Engineer: The target is a response regulator receiver domain-containing protein.

Target sequence: MGGNGITVLVVEDEALVRMDIALFLEDEGFQVLEASNADDAISLLDAHPEVRLMFTDIDMPGSMDGLKLAAAVRDRWPPVKIIVTSGHRHMSDDTLPFVGRFFSKPYDPSRVIHAIREMI

Starting minibinder: SSFPEQLERLEQAIVQLAFYDRSGEIPPDRLRRMARHLAARIRRFLDATSRAEEAKRALRAVAREGEFKDPVIARYLRDVLA

Here is the predicted structure of the unmutated complex.
């Protein structure tokens, strides 16, 4: 029941938080690409067509950037599934401006893993 | 990413870990897991670079400034930076 080598992109500006979720995903069998901002995330998506899901924090500097990133990914890479997380906003899946899932911080990594498996 | 970029990311992670160690907003068991993951990432970086001693000196300085209260967290960092 691992990730079977499926590639996930993690976008998070806090290095500690980014490394923690990345290792959690790697332990579950996923291949993980890491970005600390939206520009790097877009570059990685351009370079890695095998990415199946993006997990992104929307509280990055210029908080609109995270939701703007998700919208751009929906438009430019439609097959890519999107999960967003935030420590500063209360949102739900239904309030996202795109099809995806929302987790408030602090999130339970096992619930995130479960969601990823359902979506891919 | 380049050596300076990877080192900076690890330094930032240590600073963030110290912040959470002081603030108490993350439960201790979870913070210790995060610290263990950071130590593993530091090990990987040190094993992959030709500049390991330079990196250790920089990371030790940041870890010392963190003044970690949790001795388990302090030990993870000390062991990997030995």
């Amino acid at each position: 029941m691992g990730g079977n080598g499926i590639t996930v992109l993690v976008v998070e500006d806090e290095a500690l938080v980014r490394m923690d979720i990345a290792l959690f995903l790697e332990d579950e069998g996923f291949q993980v690409l890491e970005a600390s901002n939206a520009d790097d995330a877009i570059s990685l998506l351009d370079a890695h067509p095998e990415v199946r899901l993006m997990f992104t924090d929307i509280d990055m500097p210029g908080s609109m950037d995270g939701l703007k990133l998700a919208a751009a990914v929906r438009d430019r890479w439609p097959p890519v599934k999107i999960i967003v997380t935030s420590g500063h906003r209360h949102m739900s899946d239904d309030t996202l401006p795109f099809v995806g899932r929302f987790f408030s911080k602090p999130y339970d990594p096992s619930r995130v893993i479960h969601a990823i498996r359902e979506m891919i | 990413s380049s050596f300076p970029e990877q080192l900076e990311r690890l330094e930032q992670a240590i600073v963030q870990l110290a912040f959470y160690d002081r603030s108490g907003e993350i439960p201790p068991d979870r913070l210790r897991r995060m610290a263990r993951h950071l130590a593993a990432r530091i090990r990987r970086f040190l094993d992959a670079t030709s500049r390991a001693e330079e990196a250790k000196r920089a990371l030790r300085a940041v870890a010392r400034e963190g003044e970690f209260k949790d001795p388990v967290i302090a030990r993870y960092l000390r062991d990997v930076l030995a």

Analyst: Every structure and outcome here is a computed prediction, not a laboratory measurement.

Engineer: The first trial is H37M, in the binder's second helix. How does it fare?

Analyst: It is a poorer predicted binder than the start. Binder His37 hydrogen-bonds to target Asp20 and lies against target Leu23. Methionine keeps only the leucine contact. Losing a polar partner for the aspartate here probably hurts, even though binder Arg30 picks up a salt bridge to it. The start remains the incumbent, the design on which changes are made.

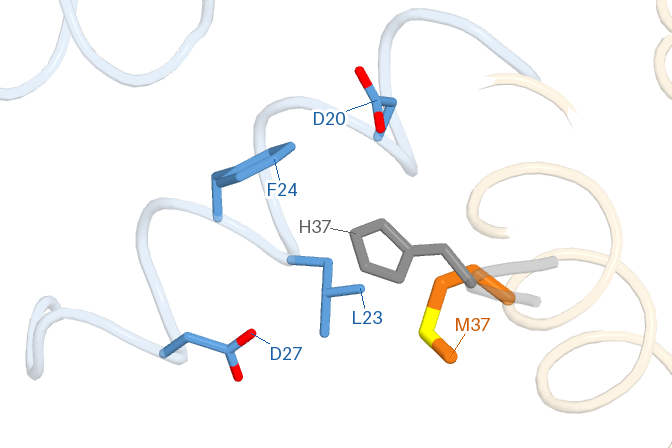
H37M, with the old side chain gray, the new one orange, and target Asp20, Leu23, Phe24 and Asp27 blue. Here and below, any dashes link polar atoms that lie close in one sampled model; the text follows the consensus of the predictions, so the two can differ.

Engineer: What about Q16V and L17I in the first helix, with L38I in the second?

Analyst: That is far inferior by the score. All three original residues touch target Leu16, and binder Gln16 hydrogen-bonds to the backbone of target Ala15 and Leu16. Valine's side chain cannot make those bonds, but the variant has no reliable pose, and the blame cannot be divided.

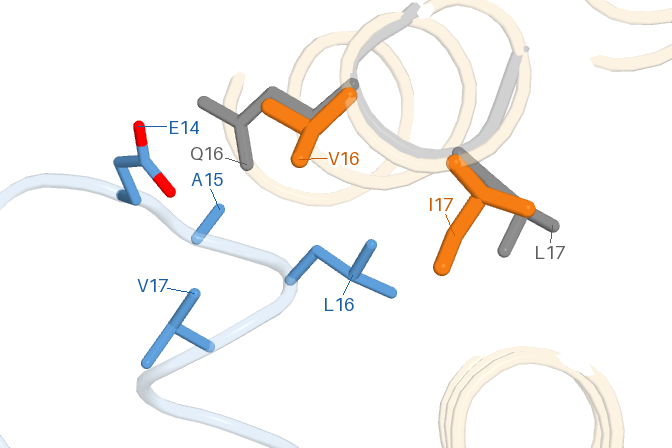
Q16V and L17I overlaid on the earlier pose, beside target Glu14, Ala15, Leu16 and Val17.

Engineer: And Q16N with R30I?

Analyst: A much poorer predicted binder, with no dependable placement. Binder Arg30, in the second helix, only grazes target loop residues Pro106 and Tyr107. Asparagine keeps the amide of binder Gln16 but is a carbon shorter, so it may fall short of the target backbone.

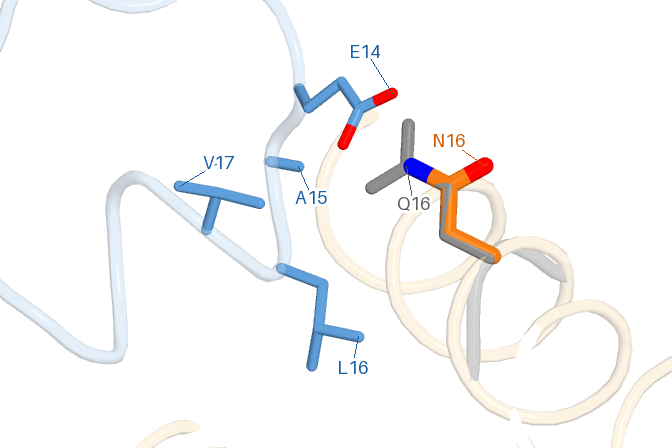
Q16N overlaid on the earlier pose, near target Glu14, Ala15, Leu16 and Val17.

Engineer: How do Q12L, Q16Y and M34Y do together?

Analyst: They are far inferior by the score, and the pose is uncertain. Binder Gln12, in the first helix, only brushes target Ala15, while binder Met34, in the second, lies against target Leu16, Val17 and Asp20. Rigid rings may fit poorly where the binder's flexible Met34 and Gln16 sit.

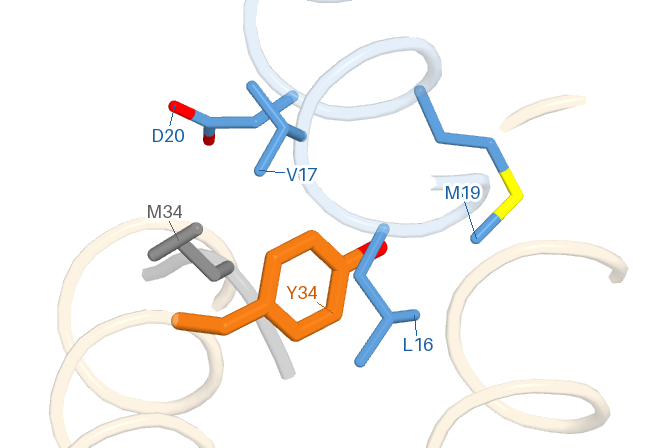
M34Y with target Leu16, Val17, Met19 and Asp20.

Engineer: What does A13V do alone, in the first helix?

Analyst: It makes a far poorer predicted binder. Valine touches target Ala15, Leu16 and Met19, just as alanine does. Nearby, binder Leu10 loses target Met19, and binder Leu38 trades target Leu16 for Met19. That suggests disturbed packing, though the contacts don't explain so large a drop.

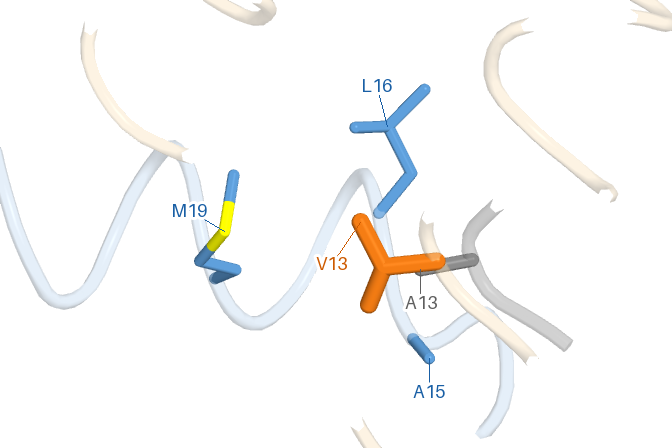
A13V among target Ala15, Leu16 and Met19.

Engineer: What comes of F19R with R30Q?

Analyst: The pair is superior by the score and becomes the incumbent. Binder Phe19, in the first helix, has no lasting contact, whereas arginine forms a salt bridge with target loop residue Glu14. Binder Gln30 skims target Pro106 and Tyr107 like its predecessor. The new charge pair may help, but neither change is tested alone.

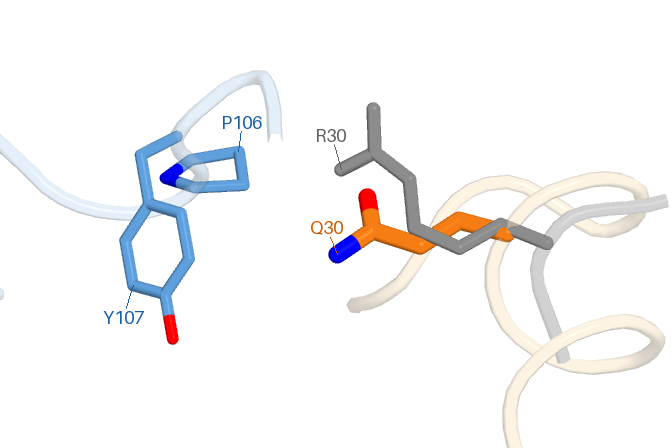
R30Q beside target Pro106 and Tyr107.

Engineer: On that background, what about Y20H, M34H and L38Y?

Analyst: The result is a far poorer predicted binder. Binder Tyr20, in the first helix, hydrogen-bonds to target Glu14, and all three original residues surround target Leu16. More polar replacements may cover that leucine badly, though there is no trustworthy pose to check.

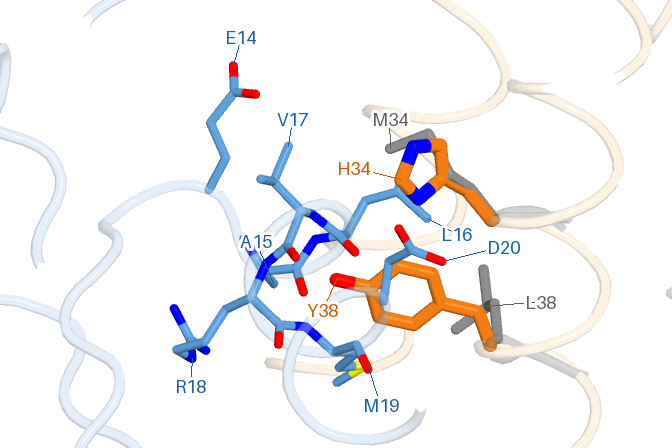
M34H and L38Y overlaid on the earlier pose, with target residues Glu14 through Asp20.

Engineer: And R9A, in the first helix?

Analyst: That is a better predicted binder, and the change is carried forward. Binder Arg9 sits close to target Arg18, putting positive charges together. Alanine makes only glancing contact with target Ala15, Arg18 and Met19, so the gain plausibly comes from removing repulsion.

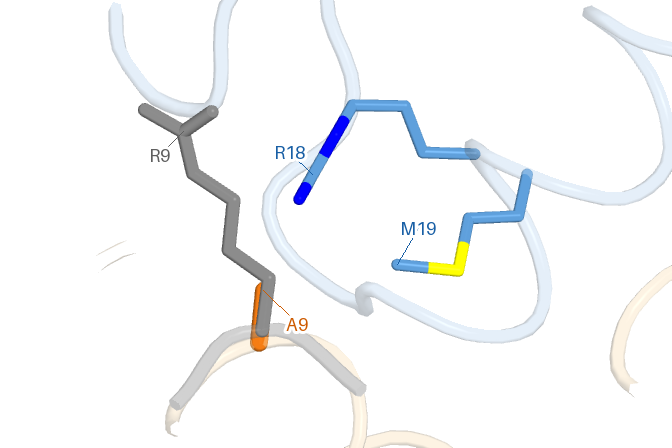
R9A near target Arg18 and Met19.

Engineer: What happens with Q16N and R33V?

Analyst: The variant is far inferior by the score. In the incumbent, binder Gln16 bonds to the target backbone, while binder Arg33, in the second helix, forms a salt bridge with target Asp20 and touches target Pro109. Neither replacement holds a consistent contact. The binder shifts position, and its His37 loses a hydrogen bond to the backbone of target Asp20. Giving up two polar anchors at once may be what lets it move.

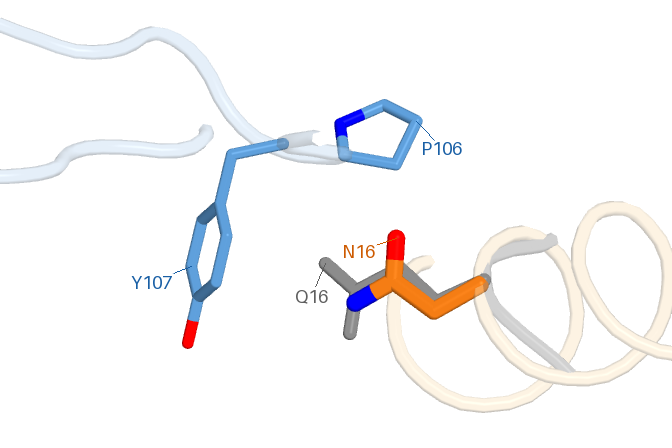
Q16N, with the old binder overlaid on the new pose, near target Pro106 and Tyr107.

Engineer: How does L10R with Q12M, both in the first helix, compare?

Analyst: It is about level with the incumbent, which stays. Binder Arg10 rests on target Met19 as leucine does, presumably through its hydrocarbon stem. Binder Met12 gives up only a faint touch on target Ala15.

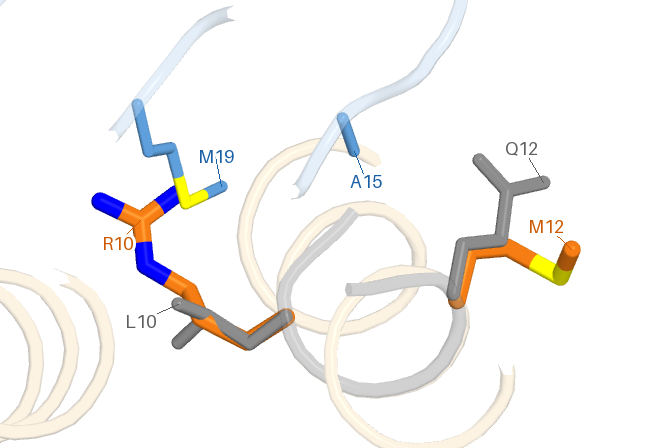
L10R and Q12M beside target Ala15 and Met19.

Engineer: What about A13S with R33M?

Analyst: They make a poorer predicted binder. Binder Ser13 gains a hydrogen bond to the backbone of target Leu16 but drops alanine's contact with target Ala15. Binder Met33 settles against target Phe24, without arginine's salt bridge to target Asp20. Binder Leu10 also loses target Met19, and binder His37 its backbone bond. The new hydrogen bond apparently does not make up for these losses.

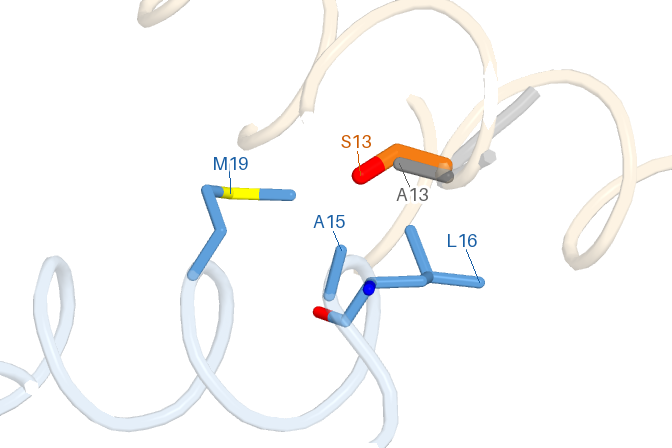
A13S among target Ala15, Leu16 and Met19.

Engineer: How do L10M, Y20Q and M34F fare?

Analyst: By the score, they are far inferior. Binder Gln20 keeps neither tyrosine's hydrogen bond to target Glu14 nor its contact with target Leu16, and the salt bridge from binder Arg19 to that glutamate goes too. Binder Phe34 retains target Leu16 and Asp20 but not Val17, and binder Met10 hardly reaches target Met19. Losing both bonds to the glutamate is a plausible cause, though the three changes cannot be separated.

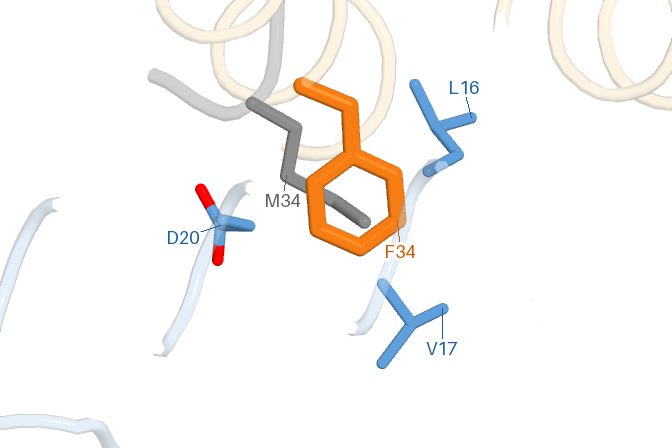
M34F with target Leu16, Val17 and Asp20.

Engineer: And A9F with L10Y?

Analyst: This is a much poorer predicted binder. Binder Phe9 lies against target Ala15 and Met19, which alanine only brushes, but binder Tyr10 gives up leucine's hold on that methionine. On the second helix, binder His37 loses its packing and backbone bond with target Asp20, and binder Arg44 loses its salt bridge to target Glu26. The two rings may nudge the binder enough to cost distant contacts, despite some gains elsewhere.

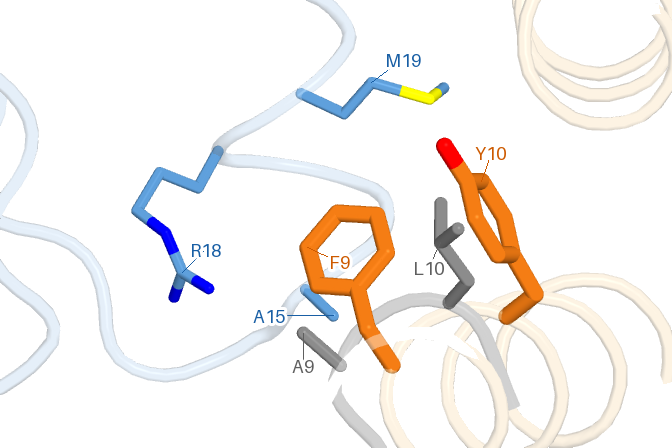
A9F and L10Y near target Ala15, Arg18 and Met19.

Engineer: What do A13D, R19H and L38F give?

Analyst: A design far inferior by the score, with no reliable placement. Aspartate puts a charge where binder Ala13 meets the nonpolar target Ala15 and Leu16. Histidine, being mostly neutral, is unlikely to replace binder Arg19 as a partner for target Glu14, and binder Phe38 adds bulk beside target Leu16. Any of these could contribute.

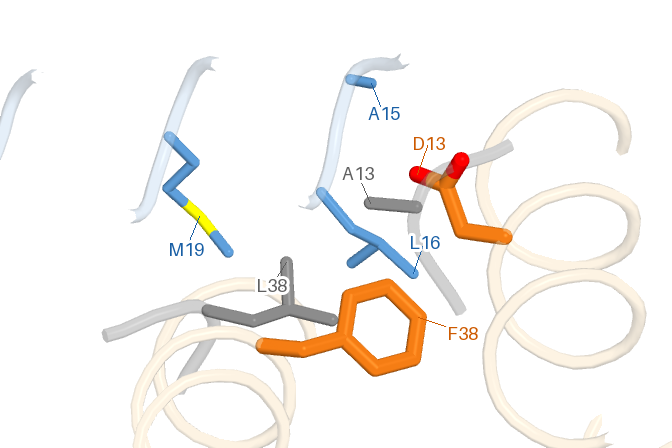
A13D and L38F with target Ala15, Leu16 and Met19.

Engineer: How does A13M do by itself?

Analyst: It is a poorer predicted binder than the incumbent. Methionine keeps alanine's contacts with target Ala15 and Leu16 and adds target Met19. However, binder Leu10 loses that same methionine, and binder His37 loses its packing and backbone bond with target Asp20. A larger side chain here seems to gain contact at its neighbors' expense.

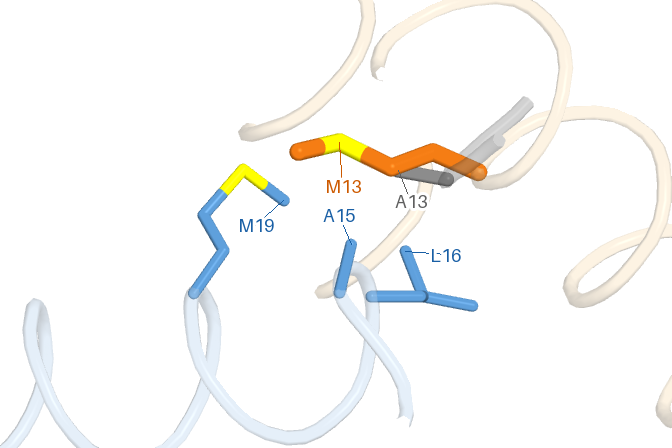
A13M among target Ala15, Leu16 and Met19.

Engineer: What about A13F with Q16Y?

Analyst: The pair is far inferior by the score, and where it sits is uncertain. Binder Ala13 and Gln16 lie a helical turn apart, both against target Ala15 and Leu16. Two aromatic rings probably crowd that spot, and tyrosine is unlikely to reproduce the amide's bonds to the backbone.

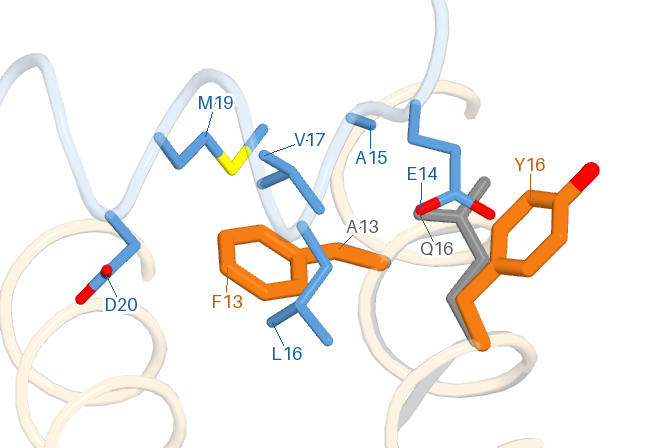
Q16Y and A13F overlaid on the earlier pose, with target Glu14, Ala15, Leu16, Val17, Met19 and Asp20.

Engineer: And Q16S with L38F?

Analyst: That gives a poorer predicted binder. Binder Ser16 hydrogen-bonds to target Glu14 and still touches target Leu16, but glutamine's backbone bonds are gone. Binder Phe38 keeps leucine's contact with target Leu16 and adds target Met19. Serine may be too short to stand in for glutamine, although the ring could share the blame.

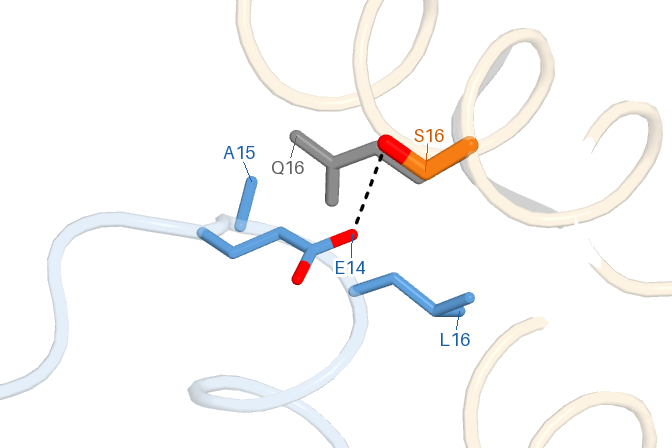
Q16S beside target Glu14, Ala15 and Leu16.

Engineer: What comes of H37R, A40R and R41L, all in the second helix?

Analyst: They are superior by the score and are carried forward. Binder Arg37 replaces histidine's hydrogen bonds to target Asp20 with a salt bridge and still touches target Leu23. Binder Ala40 has no lasting contact, whereas arginine lies along target Leu23 and pairs with target Asp27. Binder Leu41 stays against target Met19 and Leu23 but gives up a salt bridge to target Glu34.

Elsewhere, binder Gln30 gains a hydrogen bond to the backbone of target Tyr107, while binder Arg33 loses its salt bridge and binder Met34 and Leu38 lose some packing. Arginine seems suited to this target helix, its stem covering the leucine and its tip reaching an aspartate, but the credit belongs to the three changes together.

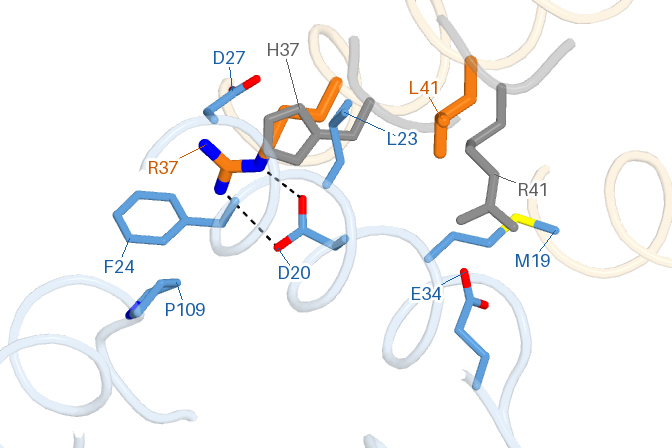
H37R and R41L with target Met19, Asp20, Leu23, Phe24, Asp27, Glu34 and Pro109.

Engineer: Which design is the best overall?

Analyst: The incumbent, carrying R9A, F19R, R30Q, H37R, A40R and R41L. It is a far better predicted binder than the start, and its interface is modelled with confidence.

Final sequence: SSFPEQLEALEQAIVQLARYDRSGEIPPDQLRRMARRLARLIRRFLDATSRAEEAKRALRAVAREGEFKDPVIARYLRDVLA

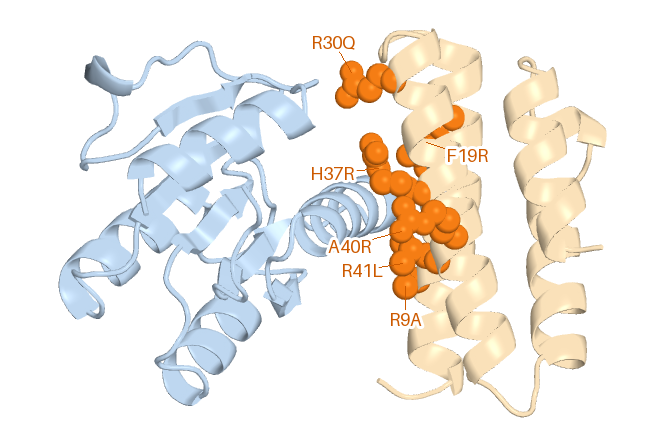
The final complex, with the target pale blue, the binder pale orange, and side chains that differ from the start as orange spheres.

Engineer: What does this target want from a binder?

Analyst: The predictions favor nonpolar cover for target Leu16, Met19 and Leu23, supplied by binder Leu10, Ala13, Leu17, Tyr20, Met34 and Leu41. Binder position 13 does best as a small alanine, and position 16 as a glutamine that reaches the backbone of target Ala15 and Leu16, though that glutamine is only ever replaced alongside other changes.

Around that patch, they favor partners for the target's acids: binder Arg19 and Tyr20 for target Glu14, and binder Arg37, Arg40 and Arg44 for target Asp20, Asp27 and Glu26 respectively. They disfavor a positive charge beside target Arg18, anything larger than alanine at binder position 13, and combinations that give up the backbone bonds of binder Gln16 or put rings at binder positions 34 and 38.